Mutating a nanobody against an alkaline-shock protein

The target, alkaline-shock protein from Bacillota: MKKLLGNNTKGVTAYGDNVLFSIIQLATLEISGVDSLVGKGVKMNIAAGIVNVSVTIKVRADVSCADVAFRVQNNIKRTLETTTDFKAGTIDVNILGVEFKEYKDINTL

The starting nanobody, numbered sequentially along its chain: QVQLVESGGGLVQVGGSLRLSCVVSGSFSDTDVIGWYRQAPGKRREMVADILSEGFTRYAGSVKGRFTISRDNAKKTSYLQMNNVKPEDTGVYYCRLLGLKPYWGQGTQVTVSS

Structure prediction before any mutation:
Amino acid sequence: MKKLLGNNTKGVTAYGDNVLFSIIQLATLEISGVDSLVGKGVKMNIAAGIVNVSVTIKVRADVSCADVAFRVQNNIKRTLETTTDFKAGTIDVNILGVEFKEYKDINTL
Amino acid sequence: QVQLVESGGGLVQVGGSLRLSCVVSGSFSDTDVIGWYRQAPGKRREMVADILSEGFTRYAGSVKGRFTISRDNAKKTSYLQMNNVKPEDTGVYYCRLLGLKPYWGQGTQVTVSS
Repeated sequence: MKKLLGNNTKGVTAYGDNVLFSIIQLATLEISGVDSLVGKGVKMNIAAGIVNVSVTIKVRADVSCADVAFRVQNNIKRTLETTTDFKAGTIDVNILGVEFKEYKDINTL
Repeated sequence: QVQLVESGGGLVQVGGSLRLSCVVSGSFSDTDVIGWYRQAPGKRREMVADILSEGFTRYAGSVKGRFTISRDNAKKTSYLQMNNVKPEDTGVYYCRLLGLKPYWGQGTQVTVSS
């Protein structure tokens, strides 16, 4: 089946809320150090072509929370703006927890 | 509990075609993102293709125009059609489902022979 996208400004683009949700979900969960979406997960507010995003995540213990949050913010902005006609507004990353993962057989690492 | 089972891997000649399948058992939503990733020996696992809600797709530059990802939500299945394969396409191909966290299959080997 051939998908008709309208190619941005040349026709109708059917970006439903589910598509934007899945873009943000993908952009969050693909970041190394993110364990899962938790709590309220992905929330967004869309107005005038601007998407404001709040994601709530659990992170792995082997990375910096600040570094993970920064990388998540950047990836959400990049993915959203390169794959859709929307612009990213605020992108809040809420870290609710840390998933401890122990490497018992590597004491020096 | 979510389980993913890949199939359809094997030996294929350069320039040939192969179709991979990923069947999801357990929780599955039409809005879940399904992706295909691959890992060559000595390299990190890399994205090949993602299919998002409403059939929106994303491809790695190296496979664009040659590979096609699709999904059949009624069968809880994703397909990766690999055409015009090249030696660099050799690797273990993994299906990934994004629910609240990523779920991975065990992988299926694809070997491109010259």

All structures and binding outcomes here were predicted by computation, and none has experimental support.

1. It would seem, from the prediction, that L100G left affinity far lower. In the parent, the starting nanobody, CDR3 residue L100 made a backbone-to-backbone hydrogen bond with L37 on a target strand. The mutant had no reliable pose. Glycine can make that same bond, so the contacts did not explain the drop.

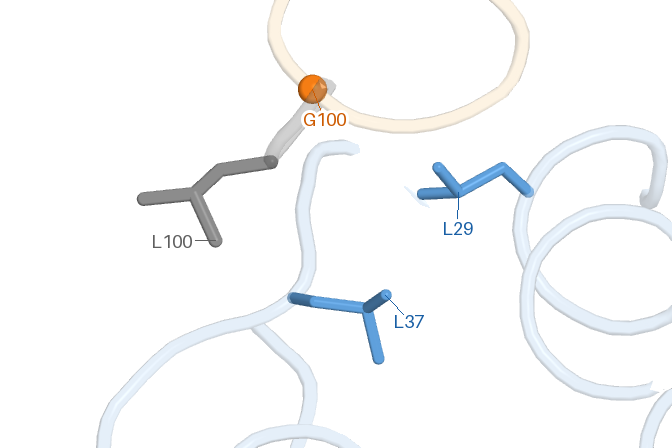
L100G laid onto the parent's pose near target L29 and L37, with the old side chain gray, the new one orange and target residues blue. Here and below, any dashes link polar atoms that lie close in one sampled model; the text counts only contacts that most of the models share.

2. So here was the deal with L98E: it was predicted to bind much worse. L98, in CDR3, had rested against the target's helical L26 and L29, and the mutant could not be placed with confidence. A carboxylate probably paid heavily for shedding water beside those leucines.

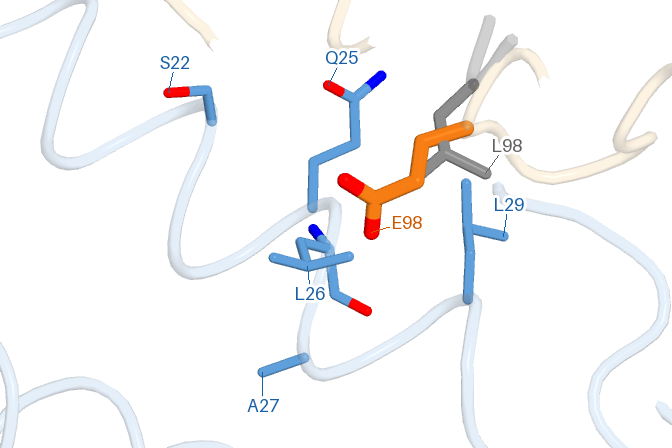
L98E overlaid on the parent's pose, with target Q25, L26 and L29.

3. Computed for S53D+L100F: far weaker binding. CDR2's S53 had touched target N18 and made a backbone hydrogen bond to S22, while L100 had bonded to the target strand. No dependable pose emerged, and I could not separate the effect of the new charge from that of the ring.

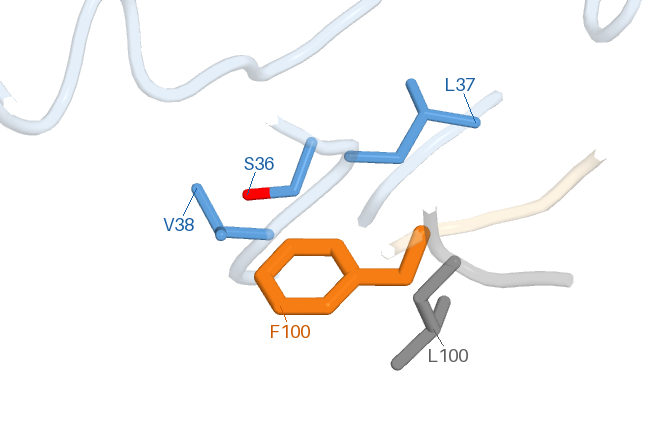
L100F superimposed on the parent's pose, beside target S36, L37 and V38.

4. F56R appeared to leave predicted affinity much lower. The ring of F56, in CDR2, had lain against target Y15, V19 and T83; with arginine, the pose became uncertain. I inferred that this largely nonpolar patch suited a ring better than a flexible, charged chain.

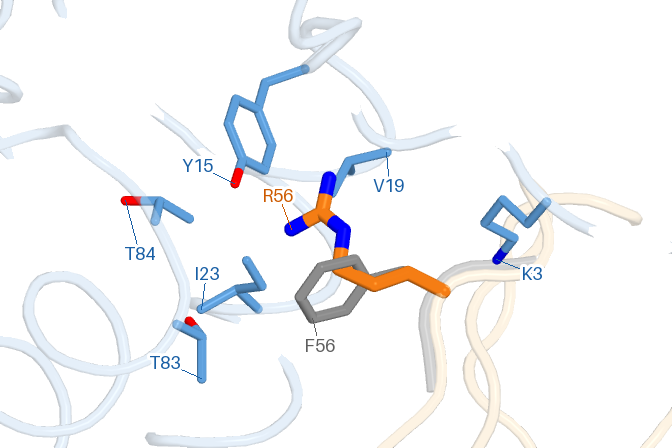
F56R laid onto the parent's pose, near target Y15, V19 and T83.

5. As for R96K, it was modelled to bind far worse. R96, in CDR3, had only grazed target L26 and E30, yet the lysine version found no convincing pose. The positive charge was preserved, and such faint contacts could not account for the loss.

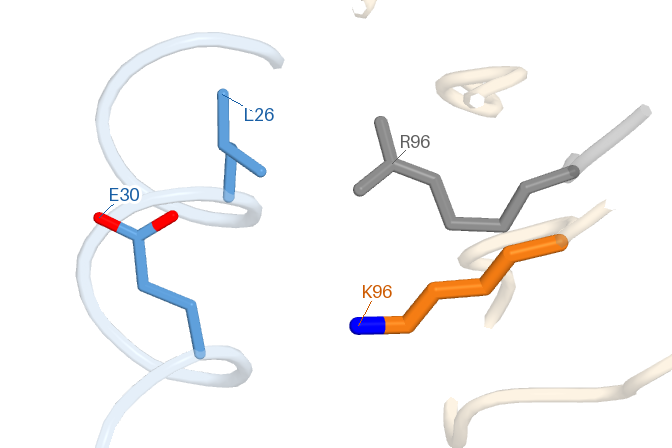
R96K, with target L26 and E30.

6. Computed for T31L+G55E: much weaker binding. T31, in CDR1, had leaned on target N18, while G55, in CDR2, had no consistent partner. The mutant's placement was unreliable. Either added bulk at 31 or the loss of a flexible glycine might have been responsible.

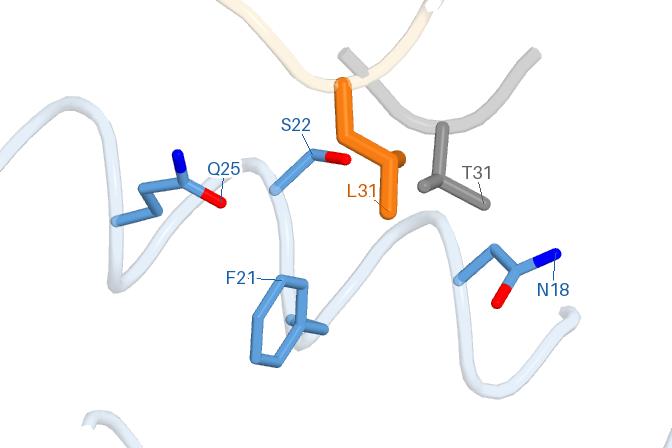
T31L, with target N18, F21, S22 and Q25.

7. It would seem that G99S left predicted affinity higher. This CDR3 position made a backbone hydrogen bond to target Q25 both before and after, so no new contact explained the gain. Serine may have steadied the loop by restricting its backbone. This design became the parent.

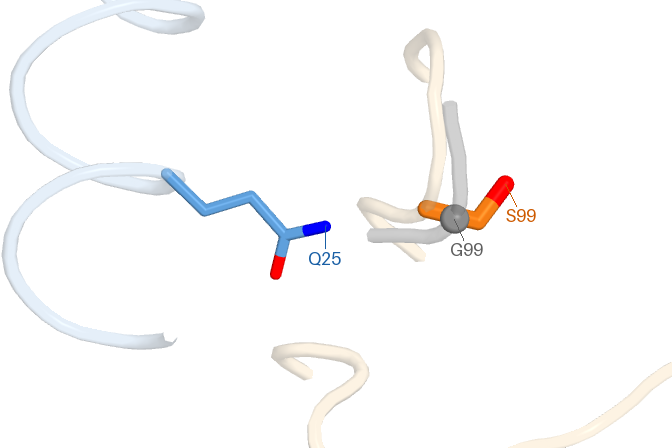
G99S beside target Q25.

8. Here was the deal with F56K: it was expected to bind far worse. The lysine touched target T83 and hydrogen-bonded to its backbone, but lacked the ring's contacts with Y15 and V19. As with arginine, a positive side chain seemed a poor substitute for nonpolar packing, even with a new bond.

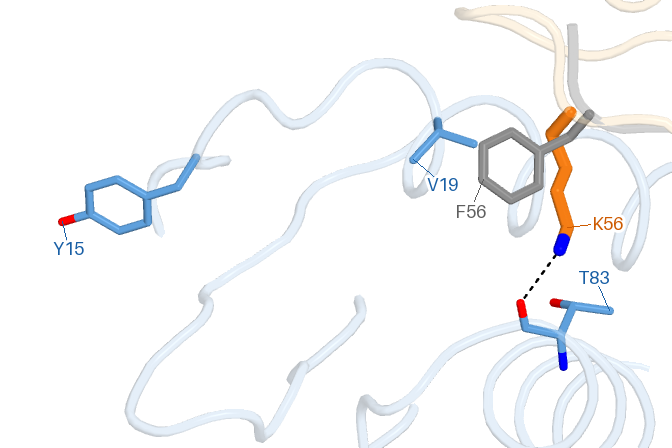
F56K, with target Y15, V19 and T83.

9. Computed for L52N: far weaker binding. CDR2's L52 had nestled against S22, I23 and L26 on the target helix, and asparagine yielded no trustworthy pose. A polar amide was presumably ill suited to covering that greasy surface.

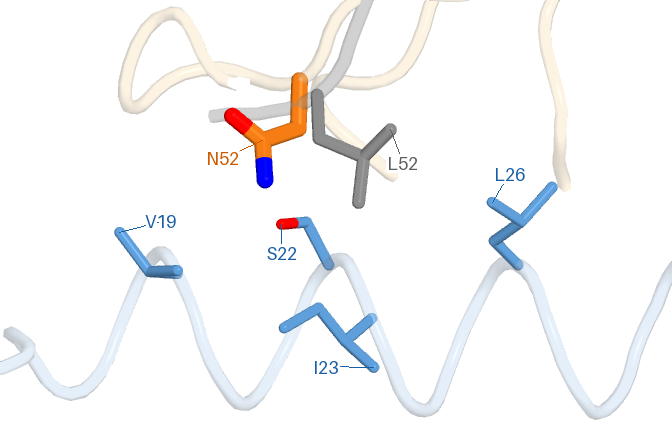
L52N overlaid on the parent's pose, with target S22, I23 and L26.

10. R58L appeared to leave modelled affinity far lower. R58, in CDR2, had lain along target L26 and formed a salt bridge with E30; leucine merely brushed L26 and T83. The binder's L52 also lost L26. Its S53 traded a backbone hydrogen bond to S22 for other bonds to S22 and the backbone of N18 and V19. These evidently did not replace arginine's reach and charge.

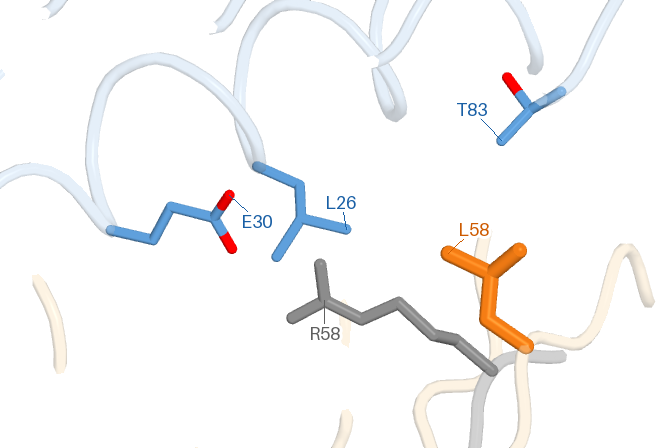
R58L, with target L26, E30 and T83.

11. With S53N, the story was worse predicted binding. Serine had fitted against target N18 and bonded through its backbone to S22, whereas asparagine only skimmed N18 and V19. Neighboring L52 lost its hold on target L26 too, suggesting that the larger residue nudged CDR2 off the helix.

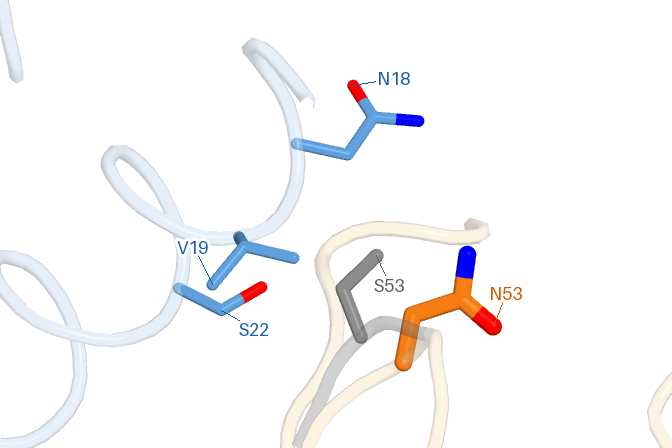
S53N, with target N18, V19 and S22.

12. Computed for P102R: tighter binding. The CDR3 proline had scarcely reached target D35, while arginine hydrogen-bonded to the backbone of target L29 and V34. Its long side chain ends in hydrogen-bond donors well suited to backbone carbonyls, which likely explained the gain. This design, still carrying G99S, became the parent.

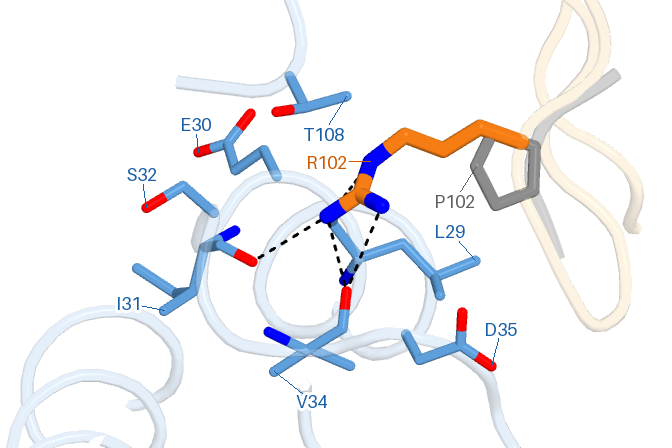
P102R, with target L29, V34 and D35.

13. It would seem that L52Q left computed affinity much lower. Glutamine kept leucine's contact with target S22 but gave up I23 and L26. The binder's V33 lost target S22 and L26, and its S53 stopped packing against N18. New backbone hydrogen bonds, from T31 to target S22 and Q25 and from L98 to Q25, apparently could not offset the lost packing.

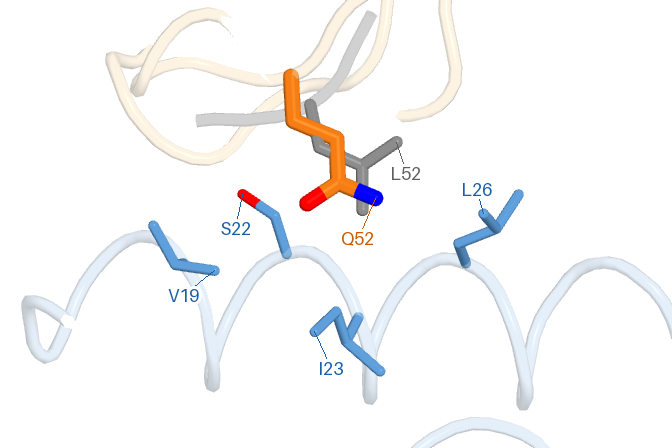
L52Q, with target S22, I23 and L26.

14. So here was the deal with T31Q+L52F: it was predicted to bind worse. T31 had touched target N18 and F21; glutamine stayed on N18 and hydrogen-bonded to it, but let go of F21. Phenylalanine retained leucine's partners, S22, I23 and L26, and the binder's D50 gained contact with L26. Losing F21 or accommodating the ring might have cost something, but neither mutation was tested alone.

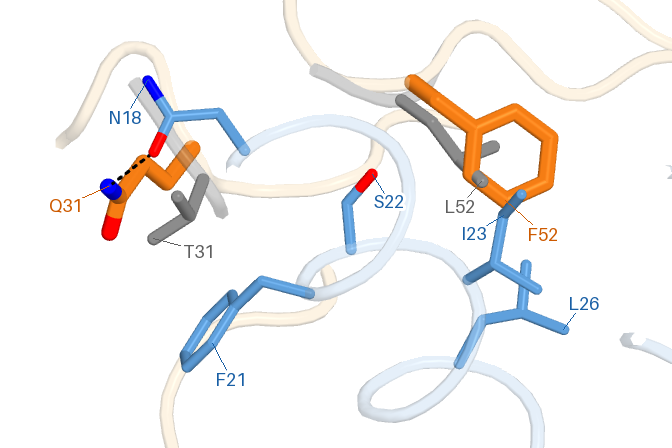
T31Q+L52F, with target N18, F21, S22, I23 and L26.

15. Computed for E54L: weaker binding. In CDR2, E54 had rested on target V19. Leucine kept that contact and added Y15, while the binder's T31 gained a backbone hydrogen bond to target S22. Those additions left the decline unexplained.

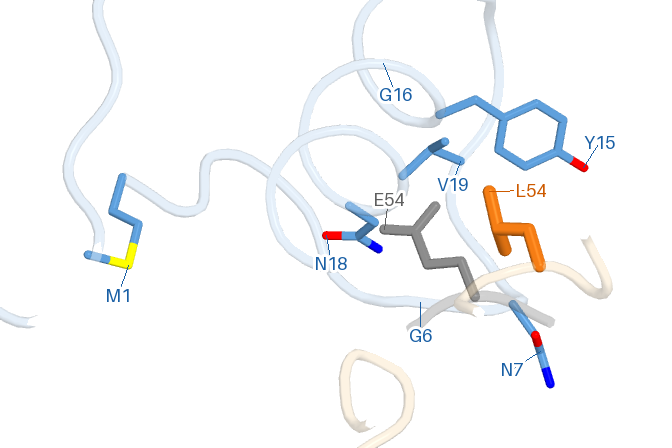
E54L, with target Y15 and V19.

16. S29L+L100G appeared to leave predicted affinity higher. Position 29, in CDR1, had no lasting target contact before or after. G100 gave up leucine's packing on target L37, kept the backbone bond to it, and added a backbone hydrogen bond to Q25. The binder's T31 also gained a backbone bond to Q25, while S99 lost its own. L100G alone had fared badly in the starting nanobody, so its effect seemed to depend on context: S29L, G99S or P102R might have made the difference. Both mutations were kept.

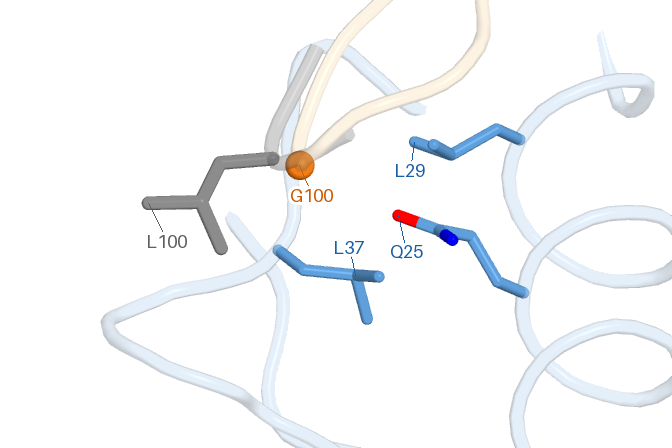
L100G, with target Q25, L29 and L37.

The best design overall carried S29L+G99S+L100G+P102R. It had a confidently modelled interface and was predicted to bind far better than the starting nanobody.

Its sequence: QVQLVESGGGLVQVGGSLRLSCVVSGSFLDTDVIGWYRQAPGKRREMVADILSEGFTRYAGSVKGRFTISRDNAKKTSYLQMNNVKPEDTGVYYCRLLSGKRYWGQGTQVTVSS

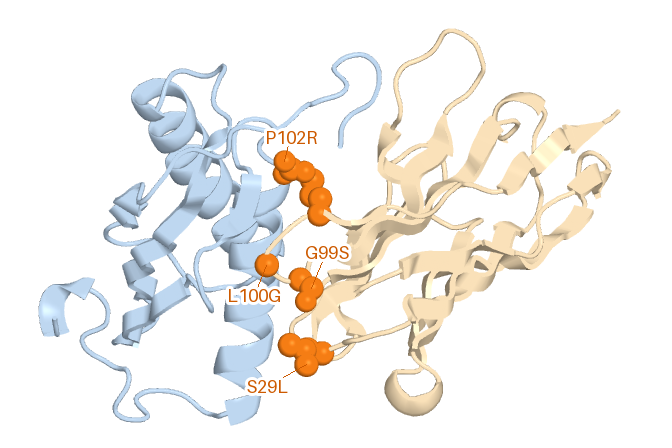
The final complex, with the target pale blue, the binder pale orange and the side chains that differed from the start as orange spheres.

So what did this target want? The predictions favored nonpolar cover for its helix from N18 to E30. The binder's L52 lay on S22, I23 and L26, supported by V33; L98 covered L26 and L29; and the ring of F56 met V19. They also favored a small serine at binder position 53, close against the helix, and retaining T31 against target N18 and F21.

Around that core, the predictions favored arginine at 58 for the salt bridge to target E30, and at 102 for reaching the backbone of L29 and V34. CDR3 held target Q25 and L37 through its own backbone, with glycine at 100 favored only alongside the other retained mutations.

The things to avoid, by these predictions, were amides at binder positions 52 and 53, a negative charge at 98, a positive charge in place of F56, and the loss of R58. R96 and E54 were also best left alone, for reasons their contacts did not reveal. Extra hydrogen bonds repeatedly failed to rescue designs that had lost packing on the helix.